# A nanobody on the rim of a bacterial β-barrel

The binder covers a patch where helix, strands and loops of the target meet. A short helical stretch supplies Asn39, Ala41, Asp42 and Leu43. Strands supply Asn114, Gln115, Ala116, Val118, Phe123, Thr124 and Asn125, and loops add Tyr44, Gln76, Phe79 and Pro157, among others. The patch is mixed: greasy side chains sit among amides and acidic groups.

The target is an outer membrane beta-barrel protein from a Gemmatimonadota bacterium. The binder is a nanobody, which reaches it through three loops, CDR1, CDR2 and CDR3. Residues are numbered sequentially along each chain, not by an antibody scheme. No structure or binding result given here was measured; all of them are computed by models.

Target sequence: MRTVLFAALLAATVPTLASAQGGSFETTLGGGVTIPMGNTADLYETGFHGAASIGYRALDSKVAFKLHASLHRLNQDAFTDAHANVFAAFVRADLDVSPMAYVIGGVGIVRNENQAVVSGVRFTNTNSDPAMTAGMGIRFGKNLFAEGRLMYGFGDPKSTLIPITVGLRF

Starting nanobody: QVQLVESGGGLVQAGGSLRLSCAASGITFHIYFMAWYRQDPGKQRALVARITPFGFPDYDDSVKGRFTISRDNAKNTVHLQMNSLKPEDTAVYYCNAENRKRRADYWGQGTQVTVSS

In the starting model, CDR2 supplies much of the contact. Phe54 lies on Leu43, Tyr44, Gln76 and Asn114, while Phe56 covers the strand residues from Asn114 to Asn125. In CDR3, Arg102 forms a salt bridge with the target's Asp42. Each variant below changes the working design, which is the best one so far.

## 1. His30→Tyr

Q: His30, in CDR1, rests on the target's Pro157. What does a tyrosine do there?

A: The modelled interaction gets stronger, and the replacement is kept. Tyr30 stays on Pro157, adds packing on Asn39 and Leu43, and hydrogen-bonds to Asn39. A likely reason is that tyrosine pairs a broad aromatic ring with a polar hydroxyl, which suits a mixed spot.

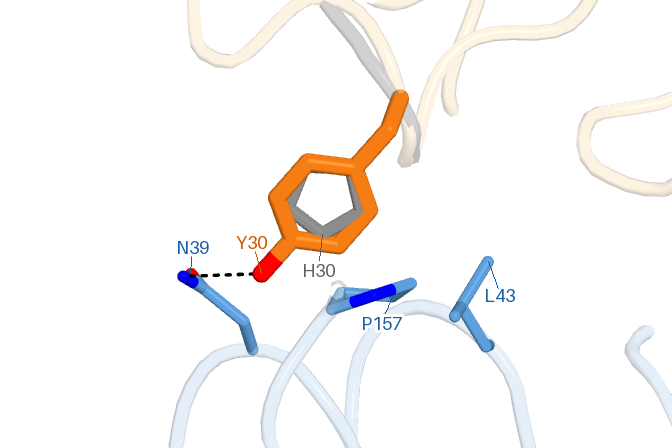
His30→Tyr with the target's Asn39, Leu43 and Pro157; the old side chain is gray, the new one orange and the target's residues blue. Here and below, any dashes link polar atoms that lie close in one sampled model; the text goes by what most predictions agree on, which may be fewer bonds.

## 2. Phe33→Met

Q: Phe33, also in CDR1, packs against the target's Phe79. Can methionine take its place?

A: Yes: this variant ranks better and becomes the working design. Met33 keeps the contact with Phe79, and the binder's Pro53 now packs there too. Perhaps the slimmer, flexible side chain leaves room for both while staying hydrophobic.

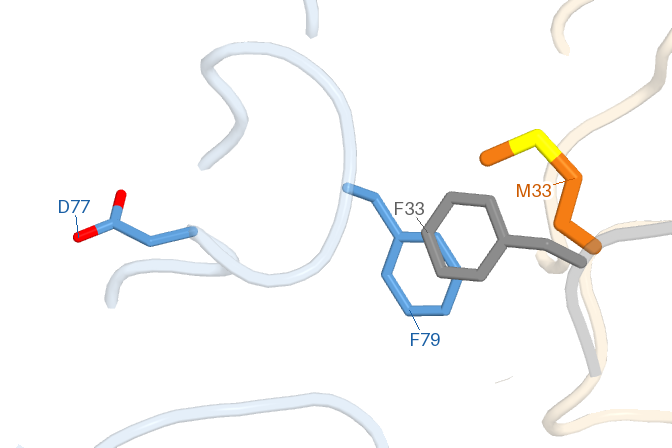
Phe33→Met beside the target's Asp77 and Phe79.

## 3. Ile31→Thr

Q: Ile31 in CDR1 touches Asp42 and Leu43 on the target's helical stretch. How does the smaller, polar threonine compare?

A: Predicted affinity is higher, so threonine stays. Thr31 packs on Asn39 and Asp42 and gives up Leu43. Nearby, the binder's Asn99 now hydrogen-bonds to the Asp42 side chain rather than its backbone. Threonine's polarity probably fits these two polar neighbours better than isoleucine's purely greasy surface.

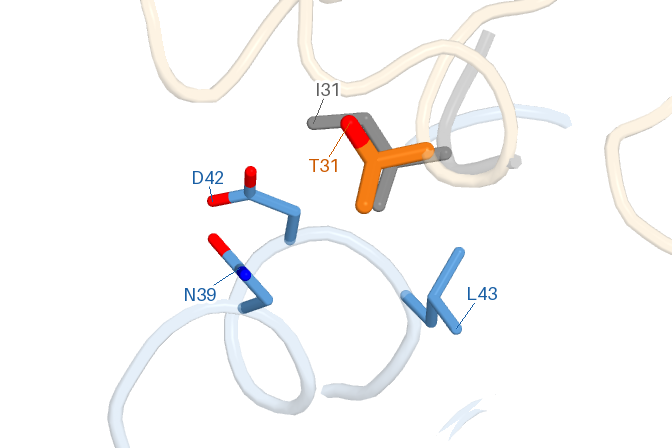
Ile31→Thr with the target's Asn39, Asp42 and Leu43.

## 4. Thr28→Ile

Q: Thr28, near the start of CDR1, only grazes the target's Asn39. Does a larger, greasier isoleucine help?

A: It makes almost no difference to predicted binding, and the working design keeps Thr28. Ile28 does pack more fully on Asn39. A hydrophobic side chain may gain little from a polar amide.

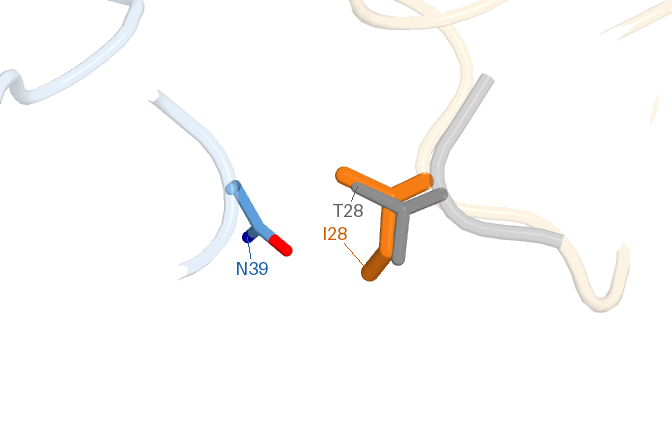
Thr28→Ile next to the target's Asn39.

## 5. Phe56→Met/Glu98→Phe

Q: Phe56 in CDR2 spreads over Asn114, Gln115, Ala116, Phe123, Thr124 and Asn125. Glu98 in CDR3 has no lasting contact with the target. What happens when both are replaced?

A: The pair is predicted to diminish binding and is dropped. Met56 still covers Asn114, Gln115, Ala116 and Phe123 but loses Thr124 and Asn125, while Phe98 finds no steady partner. The lost aromatic coverage at 56 may matter, though the two replacements came together and their effects cannot be separated.

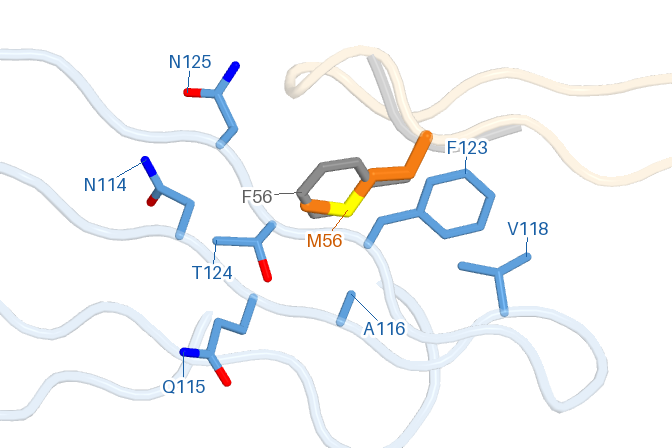
Phe56→Met with the target's Asn114, Gln115, Ala116, Val118, Phe123, Thr124 and Asn125.

## 6. Phe54→Tyr/Asp58→Ser

Q: Two CDR2 residues change here. Phe54 packs on Leu43, Tyr44, Gln76 and Asn114, and its backbone hydrogen-bonds to Asn125; Asp58 packs on Val118. How do tyrosine and serine fare?

A: The modelled interaction gets much weaker, and neither replacement is carried forward. Tyr54 keeps all the packing and gains a hydrogen bond to Tyr44, but the backbone bond to Asn125 is gone. Ser58, a smaller side chain, only brushes Val118 and Ser119. Both losses could contribute, and this variant cannot apportion them.

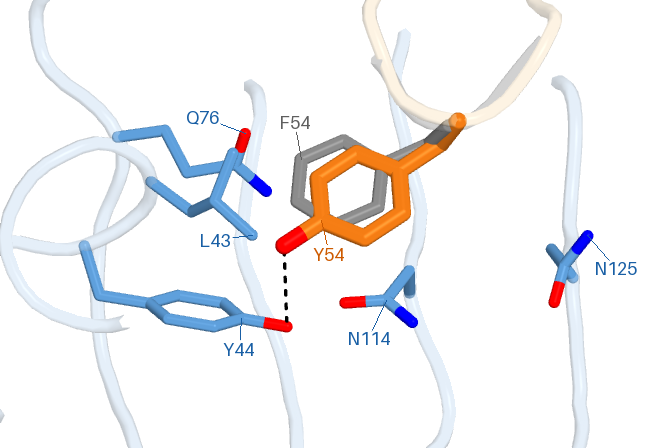
Phe54→Tyr with the target's Leu43, Tyr44, Gln76, Asn114 and Asn125.

## 7. Phe56→Asn

Q: What if Phe56 alone becomes asparagine, a small polar residue?

A: Predicted affinity is far lower, and Phe56 remains. The model no longer places the binder reliably, so new contacts cannot be read. The probable cause is the loss of a large hydrophobic ring from a site that includes Ala116 and Phe123.

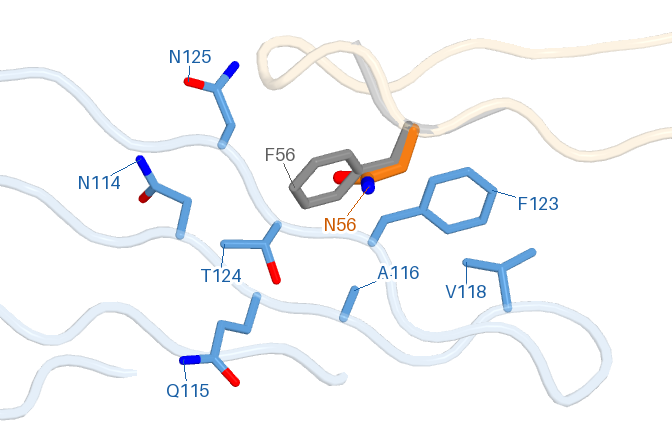
Phe56→Asn laid onto the earlier design's pose, with the target's Asn114, Gln115, Ala116, Val118, Phe123, Thr124 and Asn125.

## 8. Tyr30→Asp

Q: Tyr30 now packs on Asn39, Leu43 and Pro157 and hydrogen-bonds to Asn39. Would a short acidic side chain serve as well?

A: No, the variant ranks worse and Tyr30 stays. Asp30 keeps only Pro157 and sits near the target's Asp156. Two negative charges close together should repel, which would add to the cost of the lost contacts.

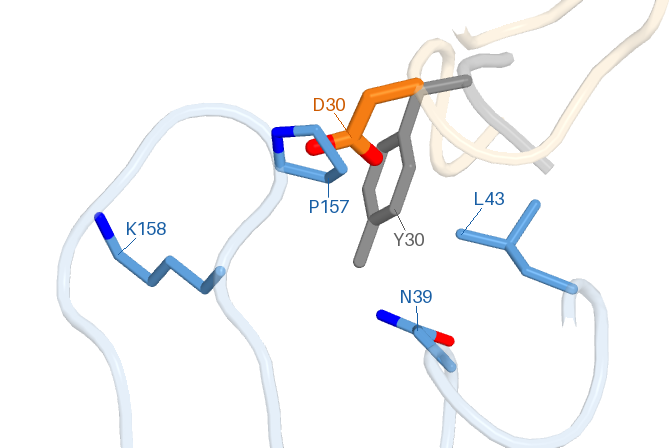
Tyr30→Asp with the target's Asn39, Leu43, Pro157 and Lys158.

## 9. Pro57→Val

Q: Pro57 in CDR2 packs on the target's Phe123. Can valine, also hydrophobic, replace it?

A: This replacement is predicted to diminish binding, so proline is retained. Val57 leaves Phe123 and merely skims Val118, and the neighbouring Phe56 loses Thr124. The drop plausibly reflects this lost packing, since both residues at 57 are hydrophobic.

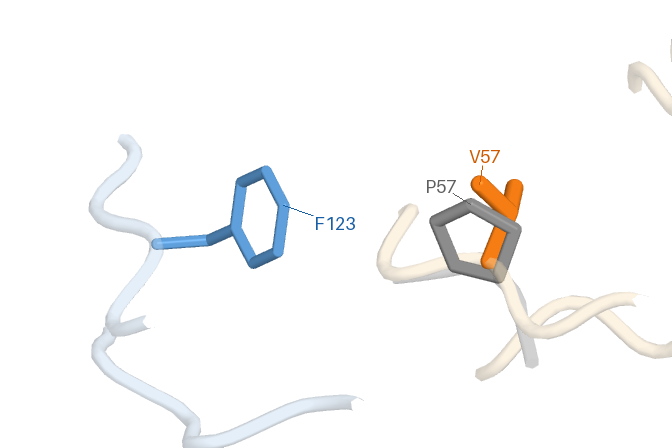
Pro57→Val near the target's Phe123.

## 10. Thr31→Asp/Arg100→Ser

Q: Thr31 in CDR1 packs on Asn39 and Asp42, while Arg100 in CDR3 lightly touches Asp77 and Ala78. What follows from adding an acid at 31 and removing a positive charge at 100?

A: The variant ranks much worse, and the working design is unchanged. No dependable pose emerges, so its contacts are unknown. Both replacements make the binder more negative near target acids, a reasonable suspect, but their shares cannot be told apart.

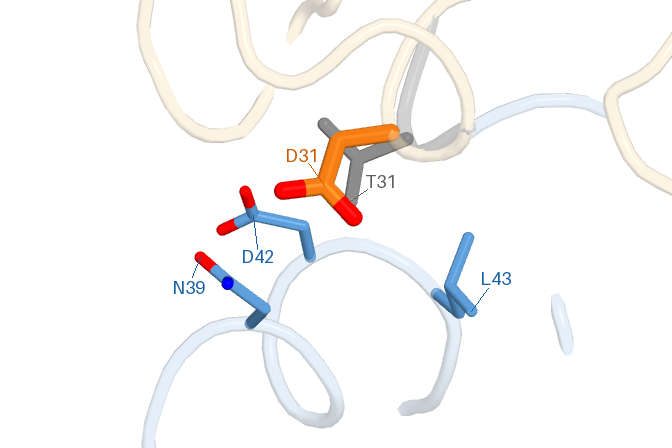
Thr31→Asp laid onto the earlier design's pose, with the target's Asn39, Asp42 and Leu43.

## 11. Tyr30→Glu

Q: Glutamate is longer than aspartate. Does the extra length make an acid workable at position 30?

A: Binding is again predicted to weaken, and tyrosine holds its place. Glu30 touches Pro157, loses Asn39 and Leu43, and lies near Asp156. That matches the aspartate variant, so negative charge looks like the shared problem.

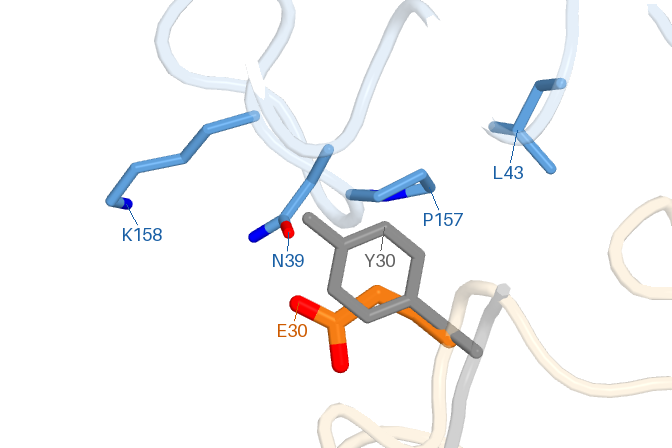
Tyr30→Glu with the target's Asn39, Leu43, Pro157 and Lys158.

## 12. Phe56→Glu

Q: How does a charged side chain do at position 56, where phenylalanine covers the strands?

A: Predicted binding drops sharply, and Phe56 is kept. As with asparagine, the model settles on no trustworthy pose. A charged group is probably a poor substitute for a hydrophobic ring beside Ala116 and Phe123.

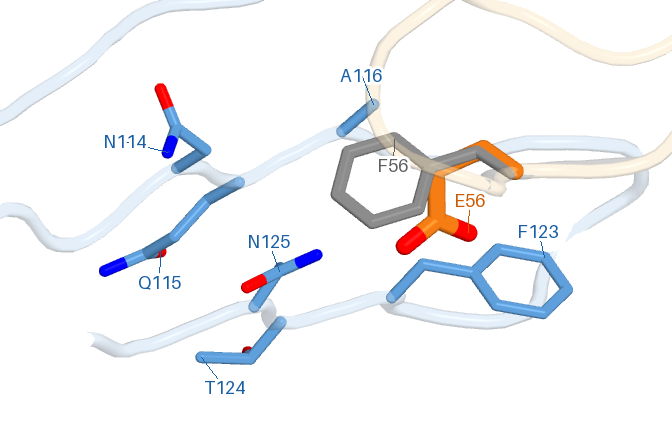
Phe56→Glu laid onto the earlier design's pose, with the target's Asn114, Gln115, Ala116, Phe123, Thr124 and Asn125.

## 13. Tyr32→Trp

Q: Tyr32 lies in CDR1 but makes no steady contact with the target. Does a larger aromatic residue change anything?

A: It does: the modelled interaction gets weaker, and Tyr32 stays. Trp32 has no steady target contact either, so the contacts do not explain the result.

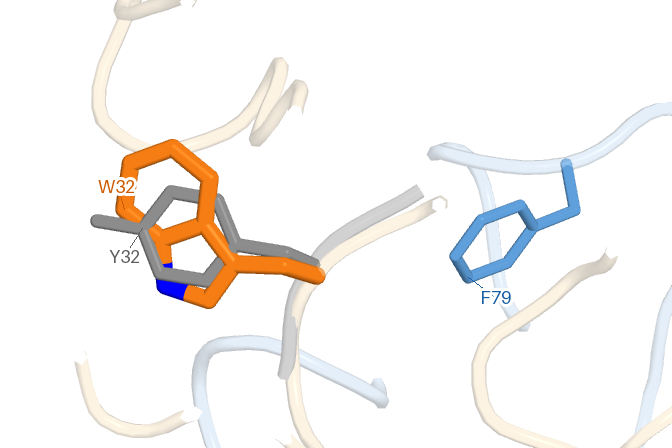
Tyr32→Trp and the target's Phe79.

## 14. Phe54→Tyr/Glu98→Lys

Q: Tyrosine returns at position 54, this time with lysine replacing Glu98 in CDR3. How does this pair do?

A: Predicted affinity falls steeply, and the pair is set aside. Tyr54 again keeps its packing and gains the bond to Tyr44 while the backbone bond to Asn125 disappears. Lys98, like Glu98, makes no steady contact. Tyrosine at 54 is common to two poor variants, which casts doubt on it, but it was never tried alone.

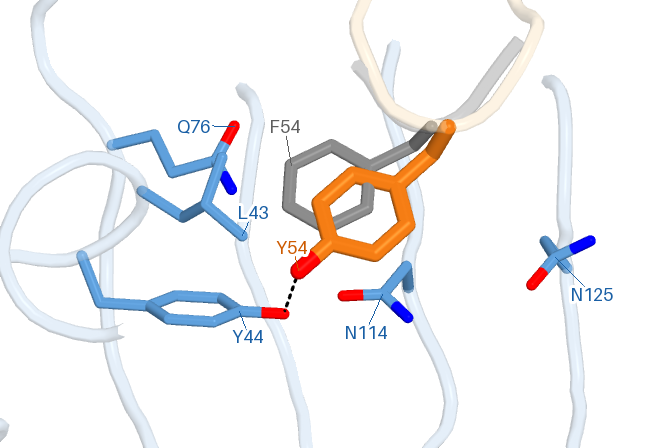
Phe54→Tyr, from the variant with Glu98→Lys, beside the target's Leu43, Tyr44, Gln76, Asn114 and Asn125.

## 15. Phe54→Val

Q: What does a smaller, non-aromatic side chain do at position 54?

A: The variant ranks worse, and Phe54 remains. Val54 holds on to Asn114 and the backbone hydrogen bond to Asn125 but loses Leu43, Tyr44 and Gln76. Arg50 gains packing on Phe79, apparently too little to compensate. Valine is probably just too small to cover the whole site.

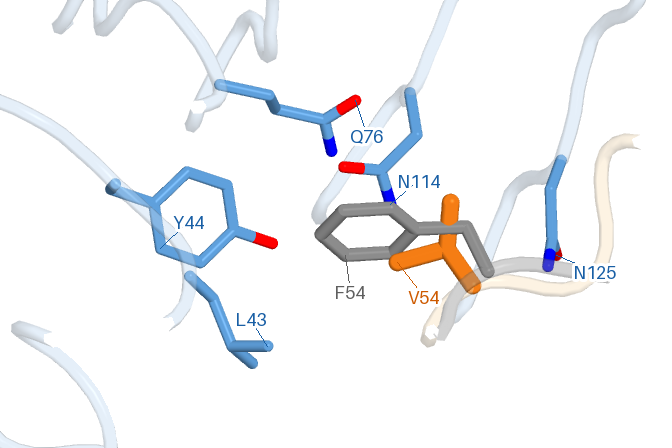
Phe54→Val with the target's Leu43, Tyr44, Gln76, Asn114 and Asn125.

## 16. Thr52→Ser/Asn99→Leu

Q: Thr52 in CDR2 has no steady target contact, while Asn99 in CDR3 hydrogen-bonds to Asp42. What do serine and leucine bring?

A: Together they are predicted to boost binding, and both join the working design. Ser52 packs on Phe79, as do the binder's Arg50 and Asp58. Leu99 packs on Asp42 without the hydrogen bond, and Arg102 loses its bond to Asn39. The added packing around Phe79 may outweigh those losses, but neither replacement can claim the gain alone.

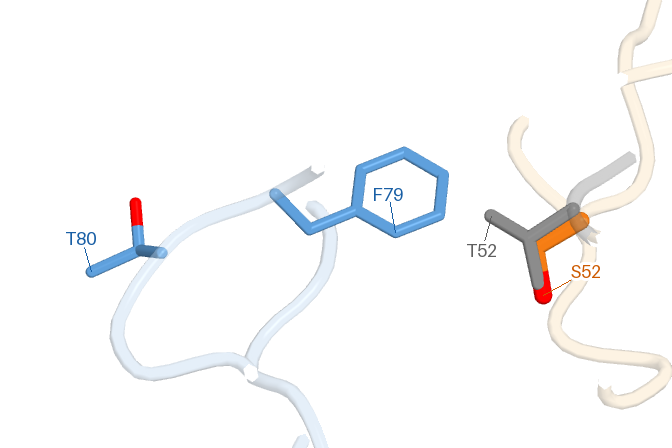
Thr52→Ser with the target's Phe79 and Thr80.

## 17. Leu99→Phe

Q: Leu99 now packs on Asp42. Does a bulkier aromatic side chain improve on it?

A: No, binding is predicted to be much weaker, and Leu99 stays. Phe99 still packs on Asp42, but Lys101 and Arg102 lose their packing there. The larger ring may crowd these positively charged neighbours.

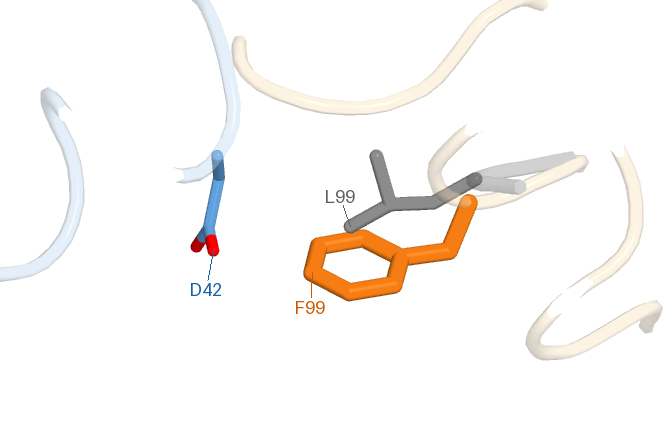
Leu99→Phe beside the target's Asp42.

## The best design

Q: Which design comes out on top?

A: The best is the working design carrying His30→Tyr, Ile31→Thr, Phe33→Met, Thr52→Ser and Asn99→Leu. Its predicted affinity is far higher than the starting nanobody's, and its interface is modelled with confidence.

Best design: QVQLVESGGGLVQAGGSLRLSCAASGITFYTYMMAWYRQDPGKQRALVARISPFGFPDYDDSVKGRFTISRDNAKNTVHLQMNSLKPEDTAVYYCNAELRKRRADYWGQGTQVTVSS

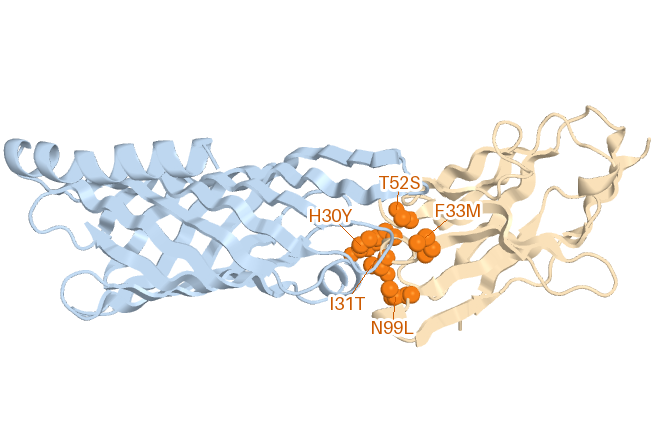
The whole final complex, with the target pale blue, the binder pale orange and the side chains that differ from the start shown as orange spheres.

## What this target wants from a binder

Q: Which positions carry the interface, and what does each need?

A: The predictions favor a large hydrophobic aromatic at 56, over the strands; asparagine and glutamate there do badly, and methionine does poorly in a pair. Phenylalanine also suits 54: valine covers less, and tyrosine falters in both pairs tried. Proline at 57 outranks valine.

In CDR1, tyrosine at 30 serves the mixed site of Asn39, Leu43 and Pro157. Threonine suits 31 and methionine suits 33, against Phe79. In CDR3, leucine at 99 is favored over phenylalanine, and it leaves Lys101 and Arg102 room to engage Asp42. Serine at 52 comes with a gain, though only alongside that leucine.

Q: What should be avoided?

A: Acids at 30, close to Asp156, are predicted to hurt, and an acid at 31, near Asp42, is suspect from one paired variant. Polar or charged residues at 56 and extra bulk at 99 also look unfavorable. More contact is no guarantee: isoleucine at 28 packs better yet changes little, and tryptophan at 32 ranks worse for reasons the contacts do not show.